Researcher: The target is a DUF397 domain-containing protein from Thermomonosporaceae, possibly just one domain of it, and the starting design is an 85-residue minibinder.

Target: MSQQFQFQTSRACSEGCGGCCVEVATNLAATSGLVALRDSKTGIVNTFTAAEWRDFIAGAKAGQFDI

Starting design: SSEEEAKEALKNMLKFLIHIMREVLDEAKKTGKVDPKFVRGASAIHAKLAQRIEEKVPKPPDELLALNKEAADLIDLLAKIAAES

Where do they meet?

Modeller: The binder's helix 1 crosses the target's loops and strands around C20, L37 and D39. Helix 2 lies against target F48 and the helix bearing W53 and F56. All the structures and outcomes here are computed, with each mutation judged at a predicted interface rather than measured.

Researcher: With the starting design as the reference, what does N12I do in the binder's helix 1? The asparagine hydrogen-bonds to target D39.

Modeller: Predicted affinity is lower. Isoleucine touches target C20 and D39 but cannot form that bond, which probably leaves the carboxylate with a less suitable neighbour.

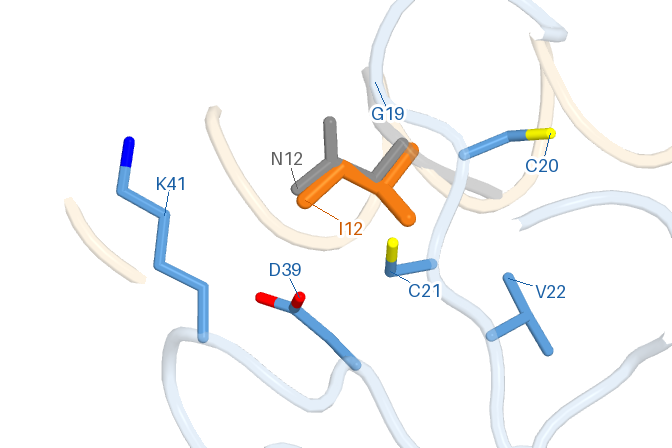
N12I near target C20 and D39, with the old side chain gray, the new one orange and target residues blue. The close-ups each come from a single predicted structure, whose polar contacts are dashed; the discussion ignores those that don't recur across predictions.

Researcher: And A9S, on the same helix? The alanine rests against target D39 and I44.

Modeller: Predicted affinity is about the same. Serine keeps both contacts and is apparently small enough to fit, though its hydroxyl finds no hydrogen bond to the target.

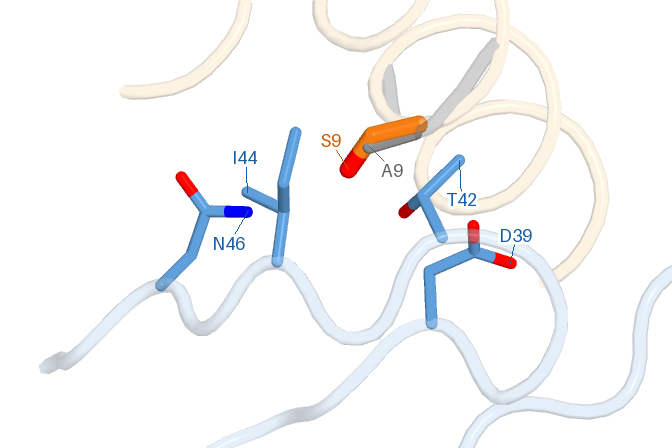
A9S beside target D39, T42, I44 and N46.

Researcher: Further along helix 1, H19 touches target A12, E15 and C17. What about H19W?

Modeller: The variant is neither a better nor a poorer predicted binder. Tryptophan retains those neighbours and reaches target R11, so there seems to be room for a larger ring but little reward.

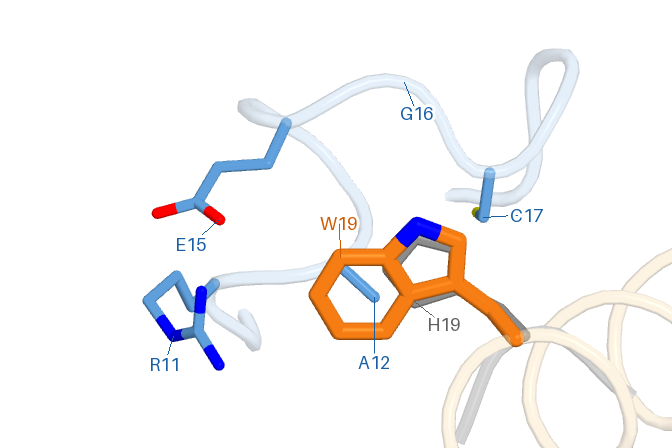
H19W with target R11, A12, E15 and C17.

Researcher: How does N12S fare, given the asparagine's hydrogen bond to target D39?

Modeller: It is a better predicted binder and becomes the reference. Serine keeps that bond and adds one to the backbone of target G19, while binder K15 settles against target G19 and C20. A short polar side chain may let the helix nestle against this loop while still satisfying the aspartate, as isoleucine cannot.

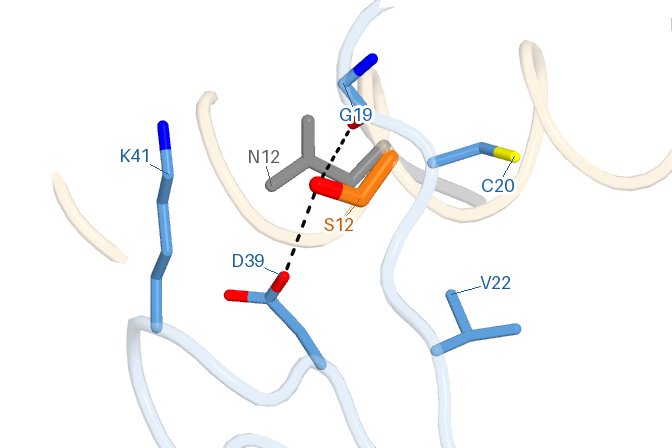
N12S among target G19, C20, D39 and K41.

Researcher: In helix 2, R52 hydrogen-bonds to target N46. What happens with R52L?

Modeller: Predicted affinity hardly moves. Leucine leans on target N46 without the hydrogen bond, suggesting that the bond is dispensable or that the new contact compensates.

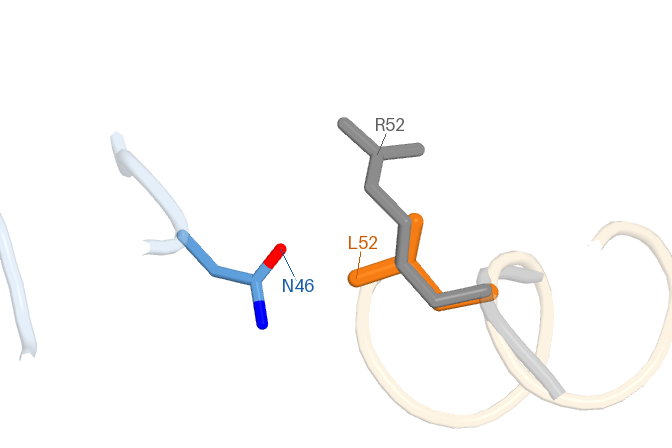
R52L next to target N46.

Researcher: F16, in helix 1, is surrounded by target S10, A12, C20, V22, L37, W53 and F56. What does F16I do?

Modeller: Predicted affinity is far lower. The variant cannot be placed on the target with confidence, so its contacts are unknown. A shorter, branched side chain presumably cannot fill this largely hydrophobic pocket as a flat ring does.

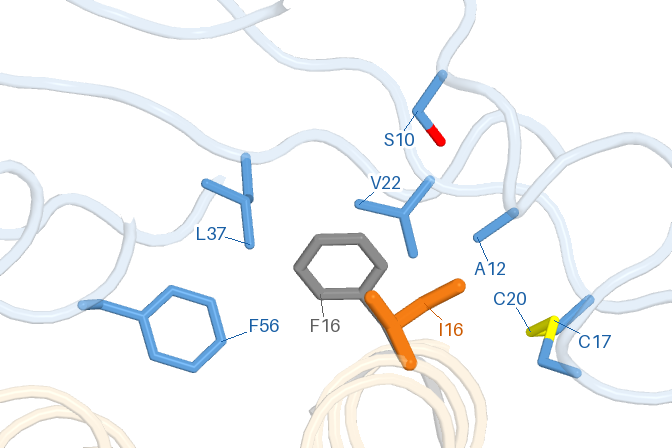
F16I with target S10, A12, C20, V22, L37 and F56.

Researcher: What about A42F in helix 2, where the alanine meets target F56?

Modeller: That gives a poorer predicted binder. The new ring still touches target F56, but binder F38 loses target F56 and A60, and binder V24 also loses A60. The added bulk seems to displace neighbours that already fit.

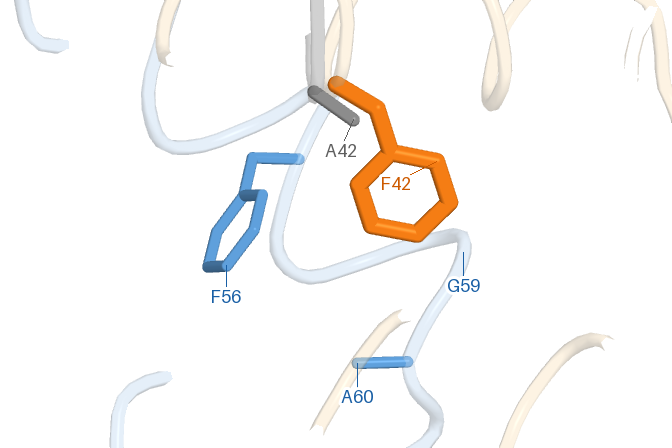
A42F near target F56, G59 and A60.

Researcher: On the same helix, I45 contacts target F48, W53 and F56. How does I45A compare?

Modeller: Predicted affinity is much lower. Alanine reaches only target F48, probably leaving a cavity where isoleucine covers the aromatic cluster.

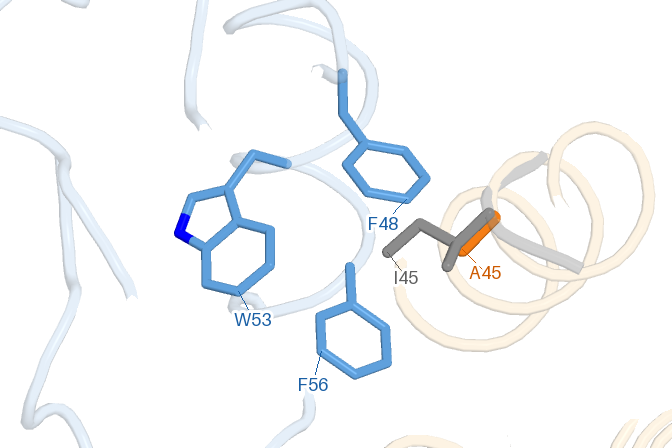
I45A facing target F48, W53 and F56.

Researcher: K15, in helix 1, hydrogen-bonds to the backbone of target G18 and lies along G19 and C20. What about K15L?

Modeller: Predicted affinity is essentially unchanged. Leucine gives up the bond but stays against target G19 and C20, so lysine's hydrocarbon stem may matter more than its charged tip.

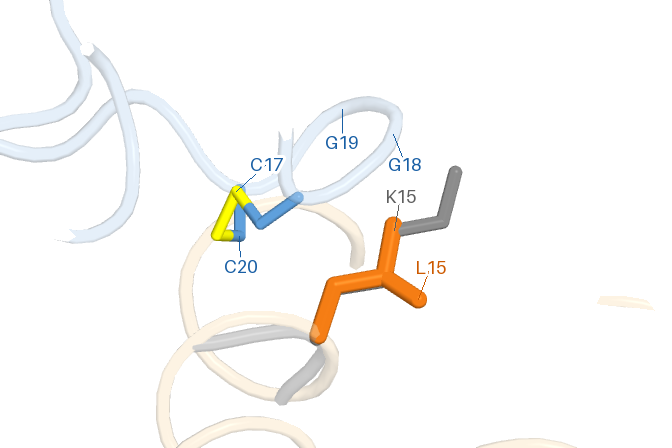
K15L along target C17, G18, G19 and C20.

Researcher: And I20K, where helix 1 touches target F56?

Modeller: It is a comparable predicted binder. Lysine also touches target F56, plausibly using its stem while the charge stays in water.

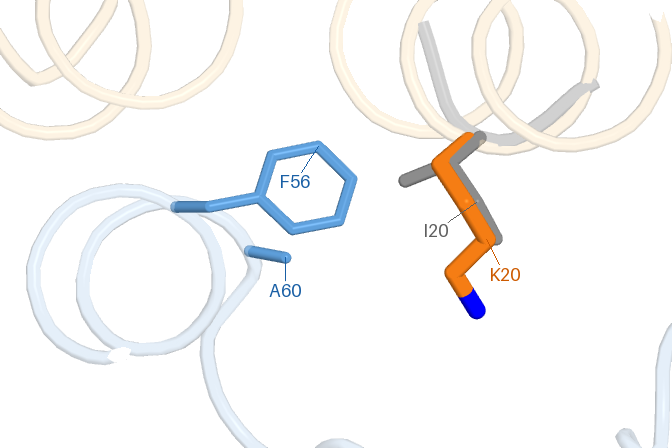
I20K beside target F56 and A60.

Researcher: The binder's A44, in helix 2, sits against target E52. What does A44I do?

Modeller: Predicted affinity comes out lower. Isoleucine still meets target E52, and binder F16 loses touch with target F56. A bulky nonpolar group beside the glutamate may shift the fit, though the contacts leave the cause uncertain.

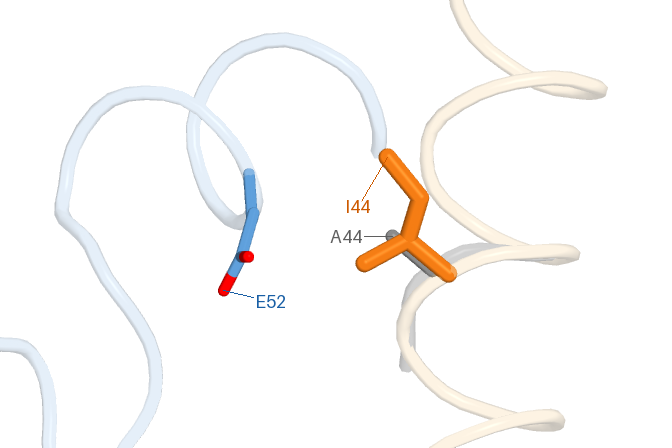
A44I against target E52.

Researcher: How about A9H, replacing the alanine next to target D39 and I44?

Modeller: This variant is a poorer predicted binder. Histidine keeps those contacts and even hydrogen-bonds to target N46, but binder E5, M13 and K15 lose target T42, N46 and G19, respectively. Serine is tolerated here despite some of the same losses, so the ring's size is a plausible culprit.

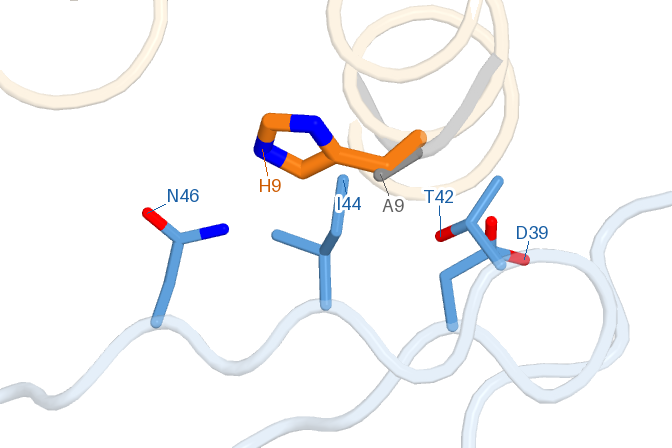
A9H with target D39, T42, I44 and N46.

Researcher: M13, in helix 1, lies across target L37, R38 and N46. What happens with M13K?

Modeller: Predicted affinity is far lower, and no reliable bound arrangement emerges. Lysine resembles methionine in length, but it would probably bury a positive charge against the target's strands, near L37 and R38.

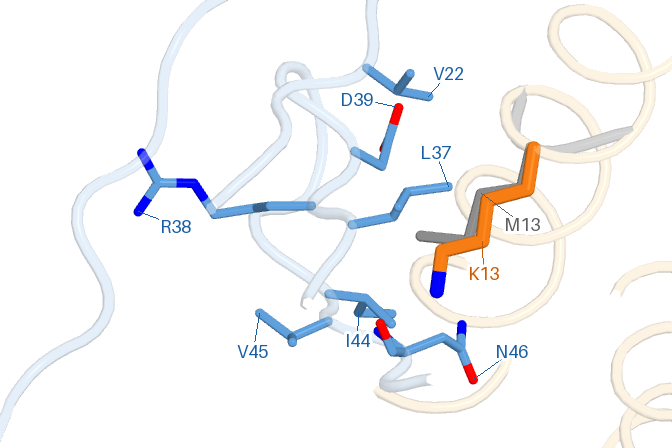
M13K laid onto the earlier design's pose, near target L37, R38, D39 and N46.

Researcher: K37, in helix 2, only grazes target D55 and F56. What about K37V?

Modeller: There is no appreciable change in predicted affinity. Valine contacts target D55, but this position seems too peripheral to contribute much.

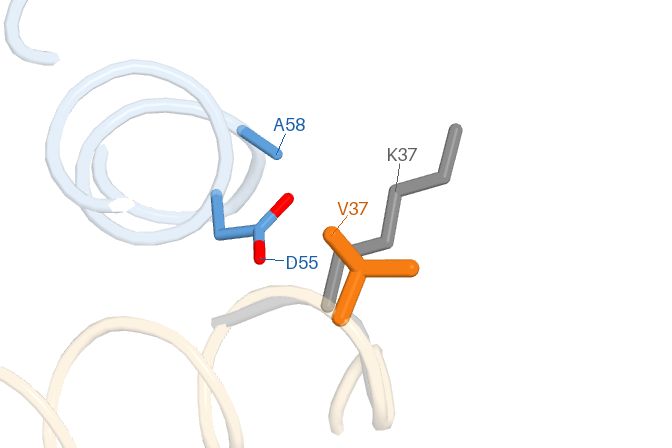
K37V near target D55 and A58.

Researcher: What does F16L do, with the phenylalanine reaching from target S10, A12, C20 and V22 across to L37, W53 and F56?

Modeller: It makes a poorer predicted binder, though the drop is smaller than with isoleucine. Leucine retains only target C20 and V22. Hydrophobicity alone appears insufficient without the ring's breadth and reach.

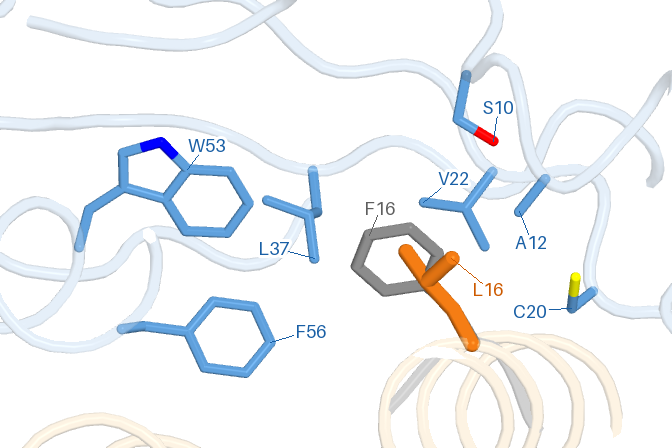
F16L among target C20, V22, L37, W53 and F56.

Researcher: Near the start of helix 1, E5 touches target T42. And E5D?

Modeller: Predicted affinity stays level. Aspartate preserves the charge and the contact, so length seems unimportant at this edge.

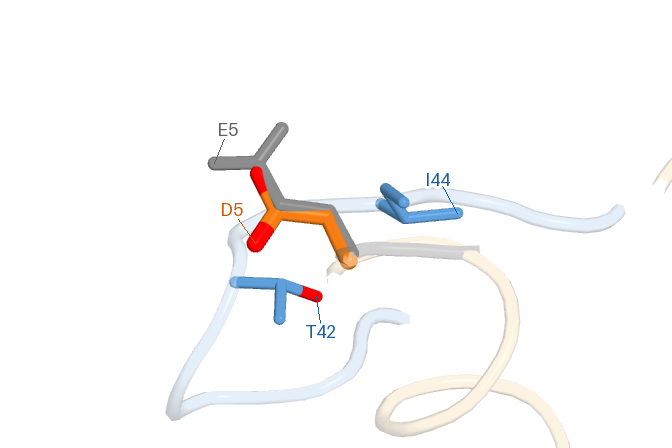
E5D beside target T42 and I44.

Researcher: How does F16Y fare in the pocket that the phenylalanine occupies, around target V22, L37, W53 and F56?

Modeller: Predicted affinity is higher, and this becomes the reference, with S12 retained. Tyrosine contacts target S10, A12, V22, L37 and F56, though no longer C20 or W53. Keeping a ring probably preserves the filling that leucine and isoleucine lack. No hydrogen bond to the target appears for the hydroxyl, so the contacts do not explain the gain itself.

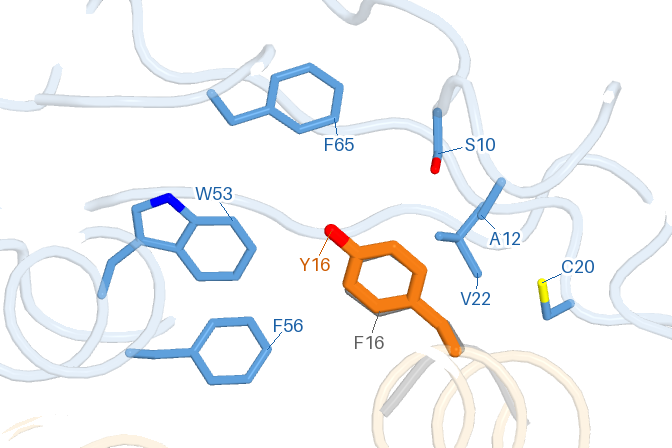
F16Y with target S10, A12, V22, W53, F56 and F65.

Researcher: E8, in helix 1, forms a salt bridge with target K41 in the starting design, but now only brushes D39, K41 and T42. What about E8F?

Modeller: The variant is a better predicted binder and takes over as the reference, keeping S12 and Y16. Phenylalanine lies against target D39, K41 and T42, although binder S12 loses its bond to target G19. The ring likely covers the nonpolar parts of these polar residues more effectively than a loosely engaged glutamate.

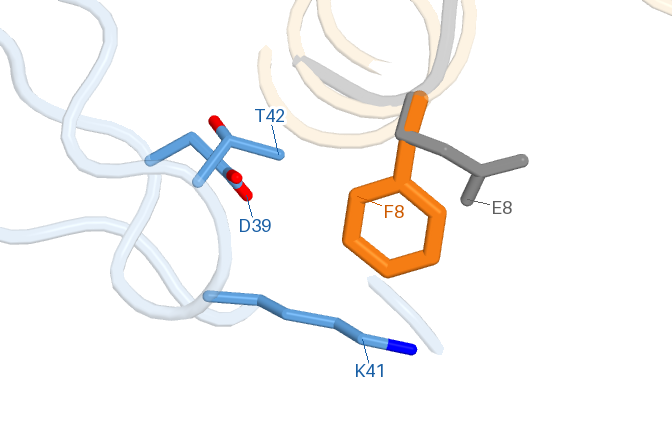
E8F against target D39, K41 and T42.

Researcher: A6, also in helix 1, makes only glancing contact with target I44. What does A6L do?

Modeller: Predicted affinity is much the same, so alanine stays. Leucine does meet target I44, and binder M13 and R52 pick up target V45. The contacts do not reveal why these additions bring no benefit.

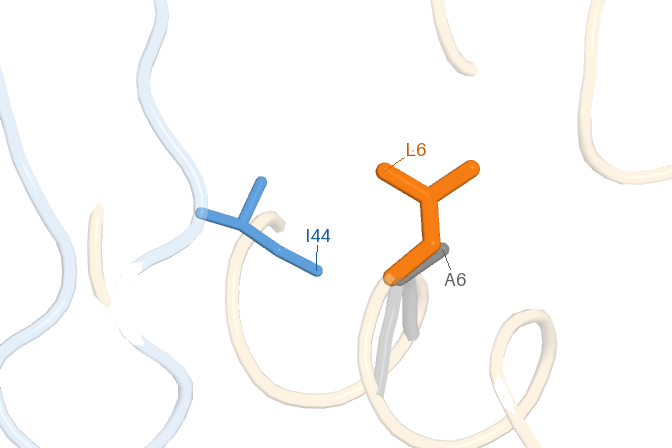
A6L next to target I44.

Researcher: Which design comes out best overall?

Modeller: The one carrying E8F/N12S/F16Y. Its predicted affinity is far higher than the starting design's, and its interface is modelled with confidence.

Final design: SSEEEAKFALKSMLKYLIHIMREVLDEAKKTGKVDPKFVRGASAIHAKLAQRIEEKVPKPPDELLALNKEAADLIDLLAKIAAES

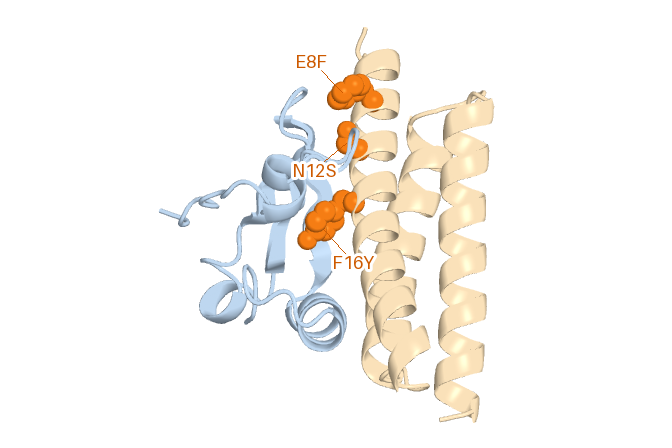
The whole final complex, with the target pale blue, the binder pale orange and the side chains that differ from the start as orange spheres.

Researcher: So what does this target want from a binder?

Modeller: The predictions favor a hydrophobic core built on binder positions 13, 16 and 45. That means methionine across target L37 and R38, an aromatic ring reaching target V22, L37 and F56, with tyrosine preferred, and isoleucine against target F48, W53 and F56. Beside that core, they favor a small hydrogen-bonding residue at binder position 12 for target D39, and a phenylalanine at 8 over target D39, K41 and T42.

Binder positions 9, 42 and 44 do best kept small, while 5, 6, 15, 19, 20, 37 and 52 each tolerate the substitution tried. The changes to avoid, by these predictions, are a positive charge at 13, an aliphatic replacement at 16, a shrunken side chain at 45, a nonpolar one at 12, and added bulk where alanine already fits closely.